Substitutions in a minibinder against a Rhodobacterales DUF4166 protein

The target is a DUF4166 domain-containing protein from Rhodobacterales.

Target sequence: MRLFERILGARFEALAPEVQALHRQVGIKEGEISLRASPIMQLFGFPPPCKDAPLWFGTREEEHVAIWRRQIKDRELRSEVWQSGDLVVERMGVVTITSELVIAHGALSQETRGVRFMDMPLPRALWPRVTAREWGAAGTYHFKIEVRAPIFDVVLLAYEGWLRP

Starting binder sequence: HSKAEIAKLKKKKRYIAFAIYFLLIGLDVYIELKEKKKKKKEGGGGDDDDDEEADEEEEKLVKRMIRTLIKQIRLLKKVEEAIEKLEKER

Backbone model:
Amino acid sequence: MRLFERILGARFEALAPEVQALHRQVGIKEGEISLRASPIMQLFGFPPPCKDAPLWFGTREEEHVAIWRRQIKDRELRSEVWQSGDLVVERMGVVTITSELVIAHGALSQETRGVRFMDMPLPRALWPRVTAREWGAAGTYHFKIEVRAPIFDVVLLAYEGWLRP
Amino acid sequence: HSKAEIAKLKKKKRYIAFAIYFLLIGLDVYIELKEKKKKKKEGGGGDDDDDEEADEEEEKLVKRMIRTLIKQIRLLKKVEEAIEKLEKER
Repeated sequence: MRLFERILGARFEALAPEVQALHRQVGIKEGEISLRASPIMQLFGFPPPCKDAPLWFGTREEEHVAIWRRQIKDRELRSEVWQSGDLVVERMGVVTITSELVIAHGALSQETRGVRFMDMPLPRALWPRVTAREWGAAGTYHFKIEVRAPIFDVVLLAYEGWLRP
Repeated sequence: HSKAEIAKLKKKKRYIAFAIYFLLIGLDVYIELKEKKKKKKEGGGGDDDDDEEADEEEEKLVKRMIRTLIKQIRLLKKVEEAIEKLEKER
């Protein structure tokens, strides 16, 4: 049973088939990604802005953590993902985001419940403002993520794309 | 007492981490706002002399912010090493 199946339990069945398939998948998925990253996000390993770039996505589950890897052109992004009660926790570099998984009309969204920077919890007013959505369309898994600076209406990171079944 | 000393260092670590976070966000927001301003000027034509002086002062500010960021990262590493040393001595 994979990570999101454990977190969502019976609610997992409400996800679109393409979203279920992605979160049950073992091995590598291929697709495309369009991405815009601020200069600071590029220092954290995100590629320069790109449109319809090749994307490889792989997961591996260890005893207590899932390792998510994304290859975008010549850059690899690695995150650690695990369960905390009914919440999902994702660590990428020095940032850790705790989110509630929300399902509506077969699509999956994440609602931020906590942010840690260098293992220090941030007050809510200082959280980056994250929207993250995954959905299915015509047999294909789709995603869209946007991260805005706290307080300011400035996009730090935005990416979207799809992965082939 | 080394327990109290560790707690004091952990509080210092937290303040340094917040400083690093603010500097990173501030740099990103500043750069993004500068990029929006640059795109408006390319669309509308320019007052190049005034822009060059403002750009030079902005570059100095960005360099100062980066130097401060590096100093805070170095300080954080020293604090982490001090905590680790005290925790091993317990």

All structures and binding outcomes here are computer predictions, and none has been measured.

Step 1 makes A17G, F18D, Y21D and E32H in the binder's first helix. A17 lies against the target's M118 and F18 against its P123. Y21 contacts the target's F117 and L122 and hydrogen bonds to the L126 backbone, while E32 forms a salt bridge with the target's R36 and touches V154. Predicted binding falls sharply, and the model cannot place the variant reliably. Two carboxylates facing a hydrophobic surface are a likely cause, though the four effects cannot be separated.

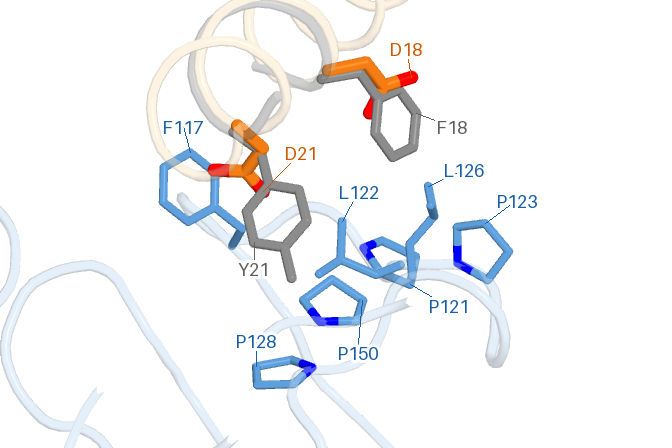
Y21D and F18D, overlaid on the starting pose near the target's F117, L122, P123 and L126, with old side chains gray, new ones orange and target residues blue. Each close-up shows one of several predicted models, with close polar atoms joined by dashes; the description keeps to bonds found in a majority of the models.

Step 2 applies I20Y, Y21F and L24S to the starting design. All three original residues contact the target's F117, with I20 also reaching M118 and L24 reaching I40 and F44. This variant is predicted to bind far worse, with no dependable docking. Phenylalanine lacks the hydroxyl for Y21's hydrogen bond and serine offers little hydrophobic surface, so either could contribute, as could the added bulk at position 20.

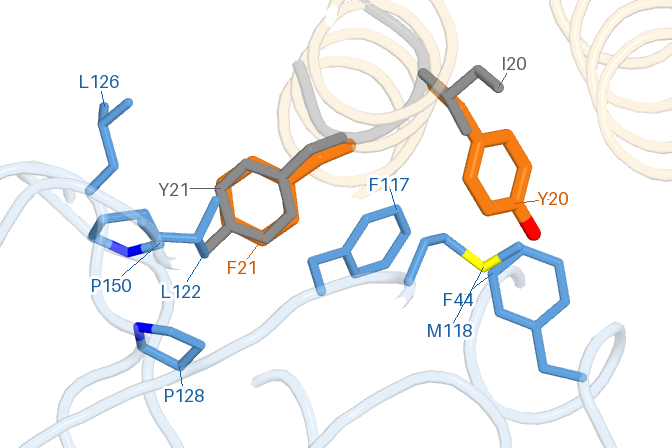
Y21F and I20Y beside the target's F117, M118, L122 and L126.

Step 3 combines R14N, Y21M, D28L and I31V. Besides Y21, these replace R14, which rests on the target's M120, and I31, which meets its P39. They also replace D28, which hydrogen bonds to the target's S38 and I40 backbone and touches I40 and L156. The set is predicted to diminish binding greatly, and the binder's position becomes uncertain. Removing hydrogen bonding groups at both 21 and 28 may be part of the reason.

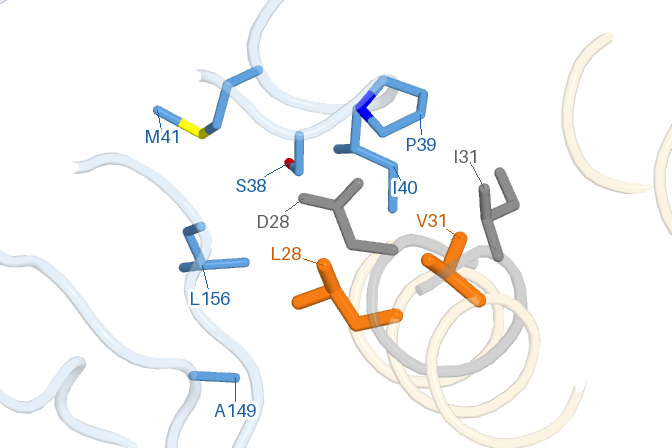
D28L and I31V near the target's S38, P39, I40 and L156.

Step 4 tries Y21L, L27V and D28S. Y21 sits by the target's F117 and L122, and L27 and D28 both touch its I40. Binding is again predicted to be much worse, and no trustworthy complex emerges. Each variant so far replaces Y21, which suggests that the tyrosine matters, although it never changes alone.

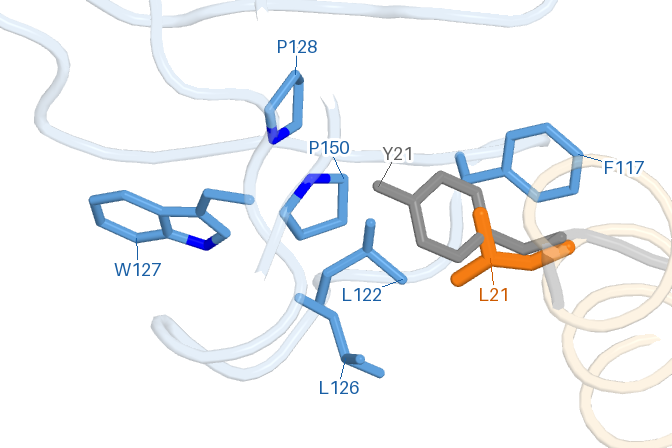
Y21L among the target's F117, L122, L126 and P128.

Step 5 makes the single substitution L27D, at a leucine that leans on the target's I40. It is predicted to diminish binding. The aspartate still reaches I40, and the binder's D28 adds contact with the target's S38. The likely cost is chemical: a carboxylate gives up water to sit against isoleucine and gets no polar partner in return.

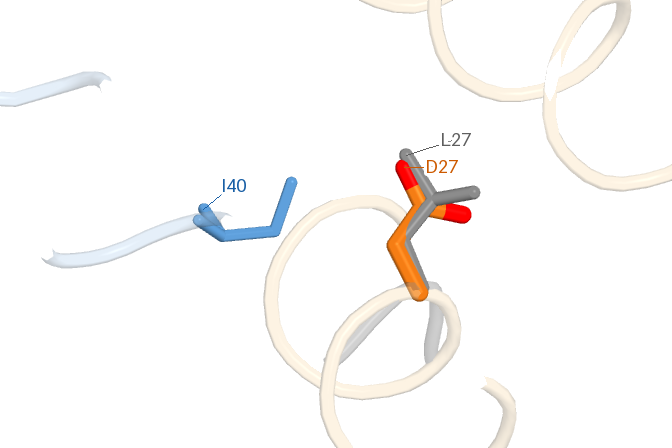
L27D next to the target's I40.

Step 6 tests D28Q, replacing the aspartate that hydrogen bonds to the target's S38 and I40 backbone. The model predicts worse binding. Glutamine still touches I40 and L156 but makes neither hydrogen bond. The binder's I31 gains contact with the target's I40, while its L24 loses I40 and its L33 loses V154. The longer side chain may fit poorly here and unsettle its neighbors.

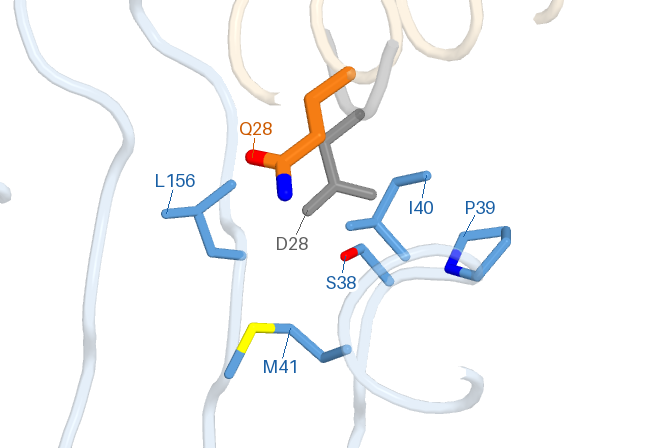
D28Q beside the target's S38, I40 and L156.

Step 7 introduces A17Q, where alanine makes a small contact with the target's M118. This is predicted to boost binding, and the variant becomes the running best. Q17 hydrogen bonds to the M118 backbone and lies against M120, though the binder's I20 loses its contact with M118. Glutamine probably suits this loop because its amide can reach the main chain while its methylene groups meet a methionine.

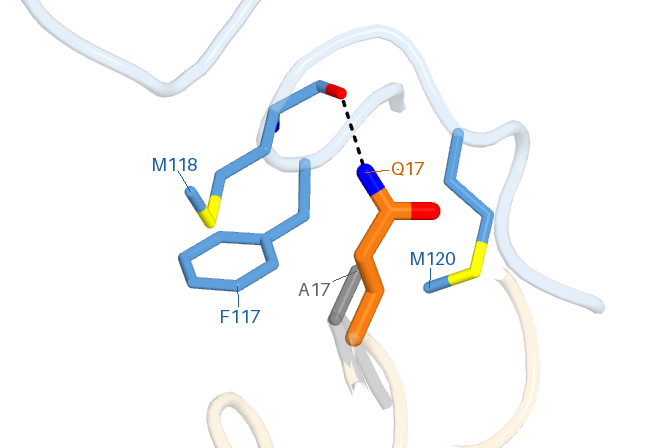
A17Q by the target's F117, M118 and M120.

Step 8 adds I20A, I31S and E35L to the running best. I20 contacts the target's F117, I31 contacts its P39, and E35 has no lasting partner on the target. The result is predicted to bind far worse. A20 and S31 keep their partners, L35 reaches P39, and the binder's L69 and I73 pick up the target's F44 and M118. However, the binder's F18 loses the target's L126, D28 loses its backbone hydrogen bond, and the binder's E80 comes near the target's like-charged D119. Shrinking two isoleucines plausibly thins the hydrophobic interface and lets the binder shift.

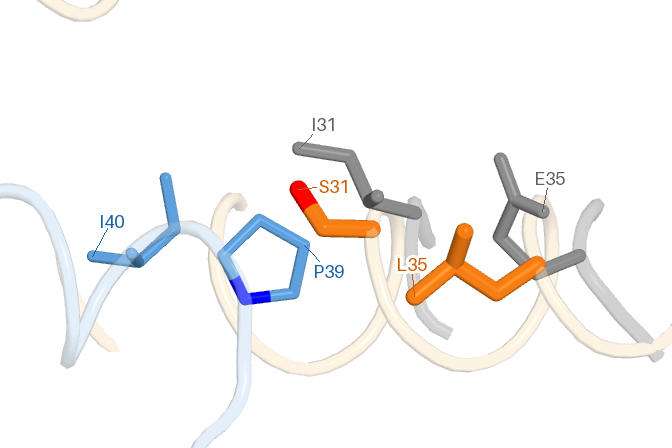
I31S and E35L near the target's P39 and I40.

Step 9 makes I25V, V29I and E32P. In the running best, I25 touches the target's P150, V29 its F152 and V154, and E32 its V154. Together they are predicted to diminish binding. I29 keeps the same partners, but V25 no longer holds P150 and P32 only grazes the target's P39. The shorter reach at 25 and proline's tendency to disrupt a helix are both reasonable explanations.

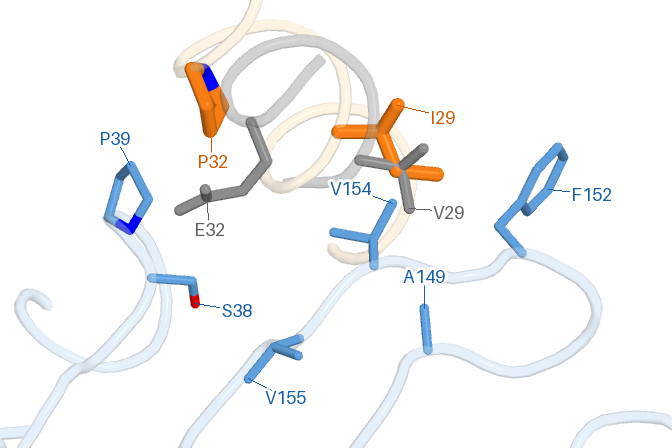
V29I and E32P with the target's P39, F152 and V154.

Step 10 combines I20V, Y21E and L33F. I20 and Y21 share the target's F117, Y21 also engages L122 and the L126 backbone, and L33 just brushes the target's V154. A large loss of binding is predicted, and the model finds no convincing arrangement. Glutamate in place of an aromatic ring is the main suspect, in keeping with the other variants that lack Y21.

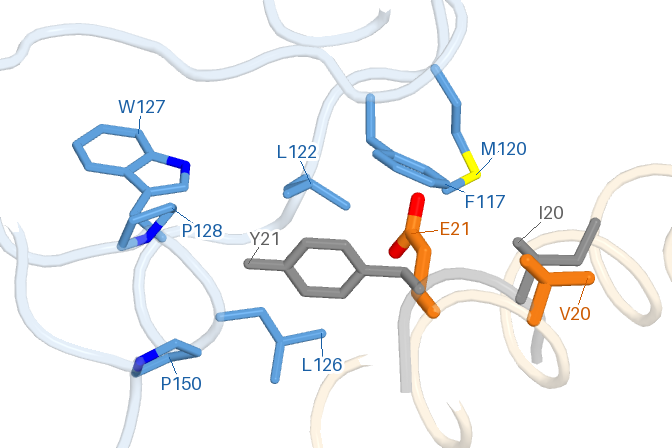
Y21E and I20V, overlaid on the running best's pose by the target's F117, L122 and L126.

Step 11 brings in L24M, D28E, L33Q and L76F. L24 lies against the target's F44 and F117, D28 bonds to its S38 and I40 backbone, and L33 skims its V154. L76, on the binder's second helix, meets the target's M118. The variant is predicted to bind worse. M24 and F76 keep their partners and Q33 makes no stable contact, while E28 retains only the S38 hydrogen bond. Despite some gains elsewhere, the binder's R14 loses the target's M120, and F18 loses P123 and L126. As with D28Q, extra length at 28 may displace the helix, though the other substitutions could share the blame.

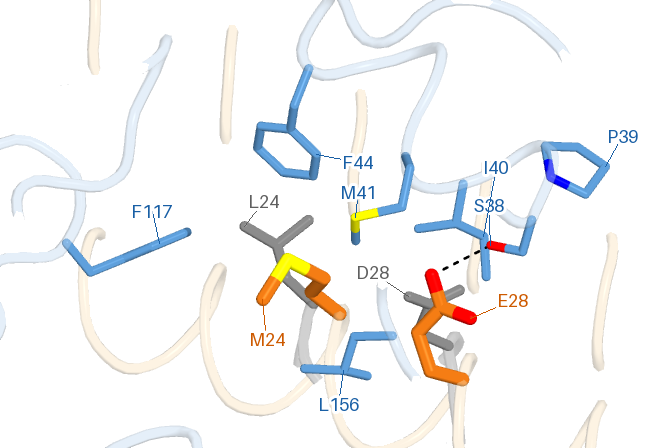
D28E and L24M near the target's S38, I40, F44 and F117.

Step 12 makes L24I, D28A, G43A and I73M. L24 contacts the target's F44 and F117, D28 hydrogen bonds to its S38 and I40 backbone, and G43 and I73 have no consistent target contact. The model predicts better binding, so all four pass into the running best. I24 keeps both phenylalanines, and the binder's I20 regains the target's M118. A28 sits lightly against the target's S38, I40, V154 and L156, while A43 and M73 make no lasting contact.

The hydrogen bonds of D28 are therefore dispensable, at least in this combination. Alanine may fit a tight site without burying a charge, and G43A may steady the binder's helix, but no one substitution can take the credit.

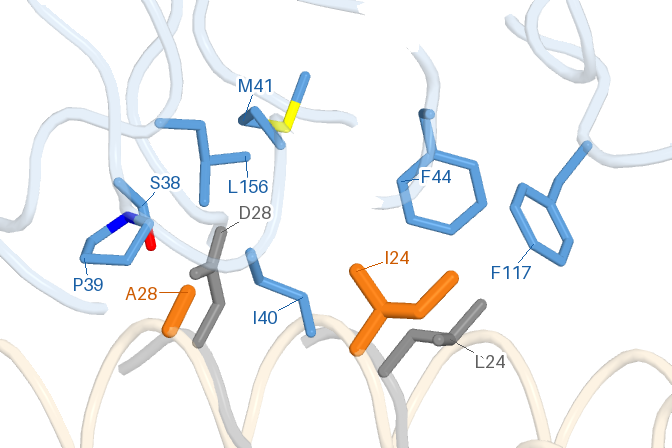
D28A and L24I near the target's S38, I40, F44, F117 and L156.

Step 13 tries F18W, I25L and L69I. F18 now contacts the target's M120, P123 and L126, I25 meets its P150, and L69 grazes its I40. Predicted binding is essentially unchanged, and the running best stays. W18 adds the target's L122, L25 keeps P150, and the binder's Y21 gains contact with L126. Meanwhile I69 loses touch with the target and the binder's V29 loses V154. These conservative hydrophobic swaps may be neutral or may offset one another.

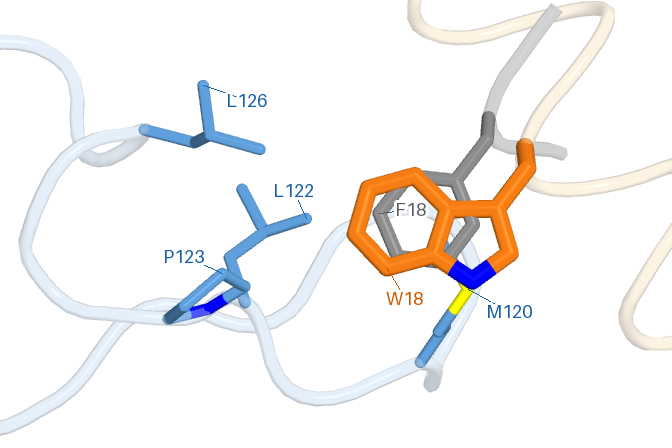
F18W against the target's M120, L122, P123 and L126.

Step 14 makes K34Y, I70R and E89Q, at binder positions with no persistent target contact. They are predicted to leave binding about the same and are not kept. R70 brushes the target's L43, and the other two remain out of contact, which probably explains why such different chemistry has so little effect.

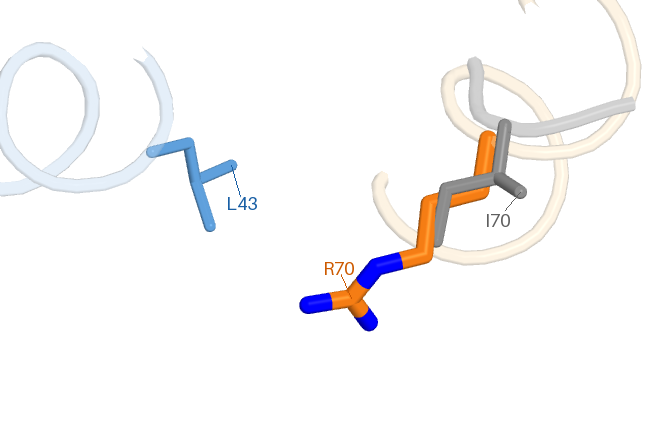
I70R near the target's L43.

Step 15 tests L69Q, at a second-helix leucine in only faint contact with the target's I40. The variant is predicted to bind worse. Q69 makes no stable contact, but that hardly explains the result, since I69 also lost contact in step 13 without a net penalty. A hydrophobic residue here may help hold the binder's helices together.

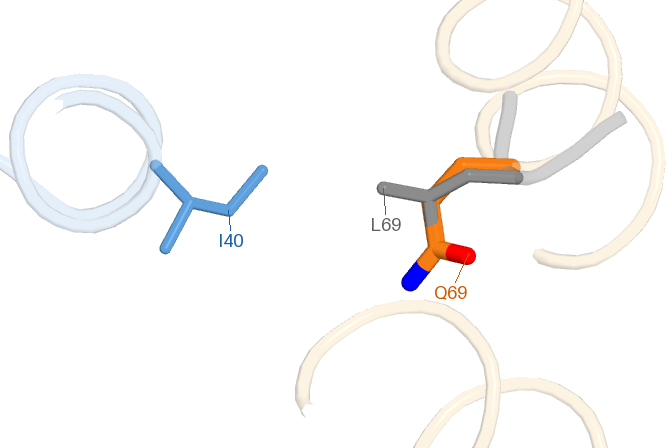
L69Q near the target's I40.

Step 16 makes F18W alone, replacing the ring that lies against the target's M120, P123 and L126. Binding is predicted to hold level, so the substitution is not adopted. Tryptophan keeps those partners and adds L122. This patch seems to accept either aromatic, and the extra contact brings no clear benefit by itself.

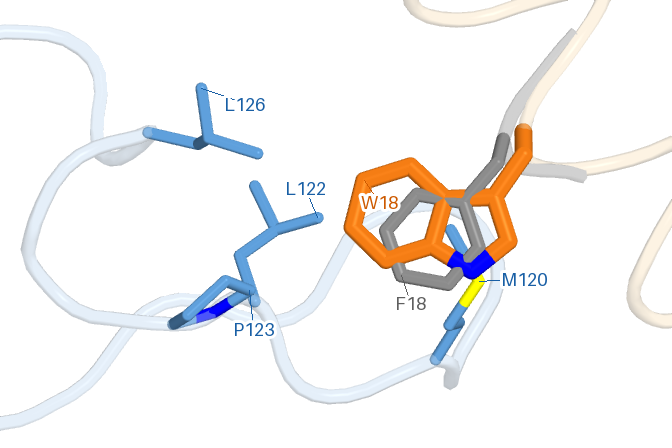
F18W alone, with the target's M120, L122, P123 and L126.

Step 17 joins F18W with E32D and L76V. F18 contacts the target's M120, P123 and L126, E32 its V154, and L76 its M118. The combination is predicted to boost binding and becomes the running best. W18 again adds L122, D32 stays on V154, and V76 only skims M118. The binder's I25 gains the target's A149 and M73 gains F44, while V29 loses V154. Since F18W alone is neutral, the gain presumably needs one or both shorter side chains, which may let the helices settle more closely against the target.

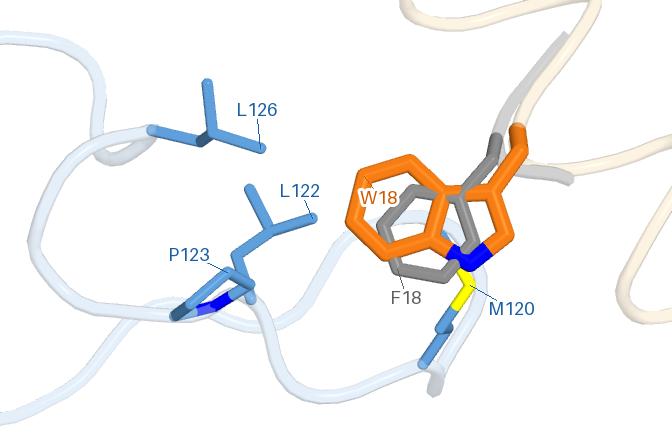
F18W from this combination, beside the target's M120, L122, P123 and L126.

The design from step 17 is the best overall, carrying A17Q, F18W, L24I, D28A, E32D, G43A, I73M and L76V. It is predicted to bind far better than the start, with a confidently modeled interface.

Final binder sequence: HSKAEIAKLKKKKRYIQWAIYFLIIGLAVYIDLKEKKKKKKEAGGGDDDDDEEADEEEEKLVKRMIRTLIKQMRLVKKVEEAIEKLEKER

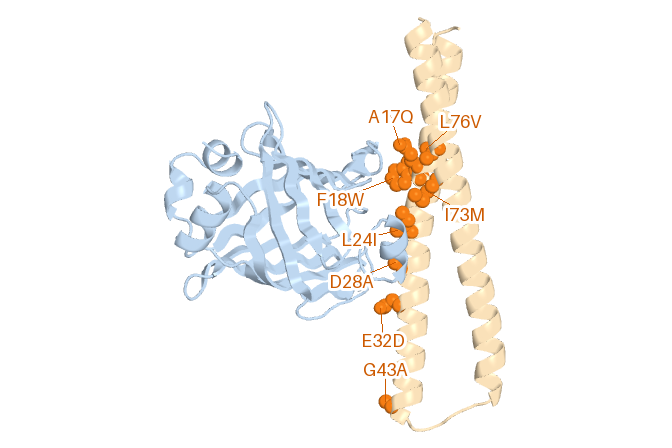
The whole final complex, with the target pale blue, the binder pale orange and side chains that differ from the start as orange spheres.

For this target, the predictions favor a mostly hydrophobic helix face with a few hydrogen bonds to the target's backbone. At its center, the binder's Y21 meets the target's F117 and L122 and bonds to L126, flanked by I20 and a leucine or isoleucine at 24 against F117 and F44. Every variant lacking Y21 is predicted to bind far worse, though each has other substitutions too. Glutamine at binder position 17, bonding to the target's M118 backbone, is the one gain shown in isolation. Position 18 takes either phenylalanine or tryptophan against the target's M120, P123 and L126.

Farther along the binder, the predictions favor aliphatic residues at 25, 27 and 31, facing the target's P150, I40 and P39 respectively. The best design has a small alanine at 28, aspartate at 32 and valine at 76, each adopted as part of a group. Position 69 appears to need a hydrophobic side chain despite its slight contact. The predictions argue against a carboxylate at 27, glutamine at 28 or 69, and replacing Y21. With less certainty, they also discourage glutamate at 28, proline at 32, and much smaller side chains at 20, 24 or 31.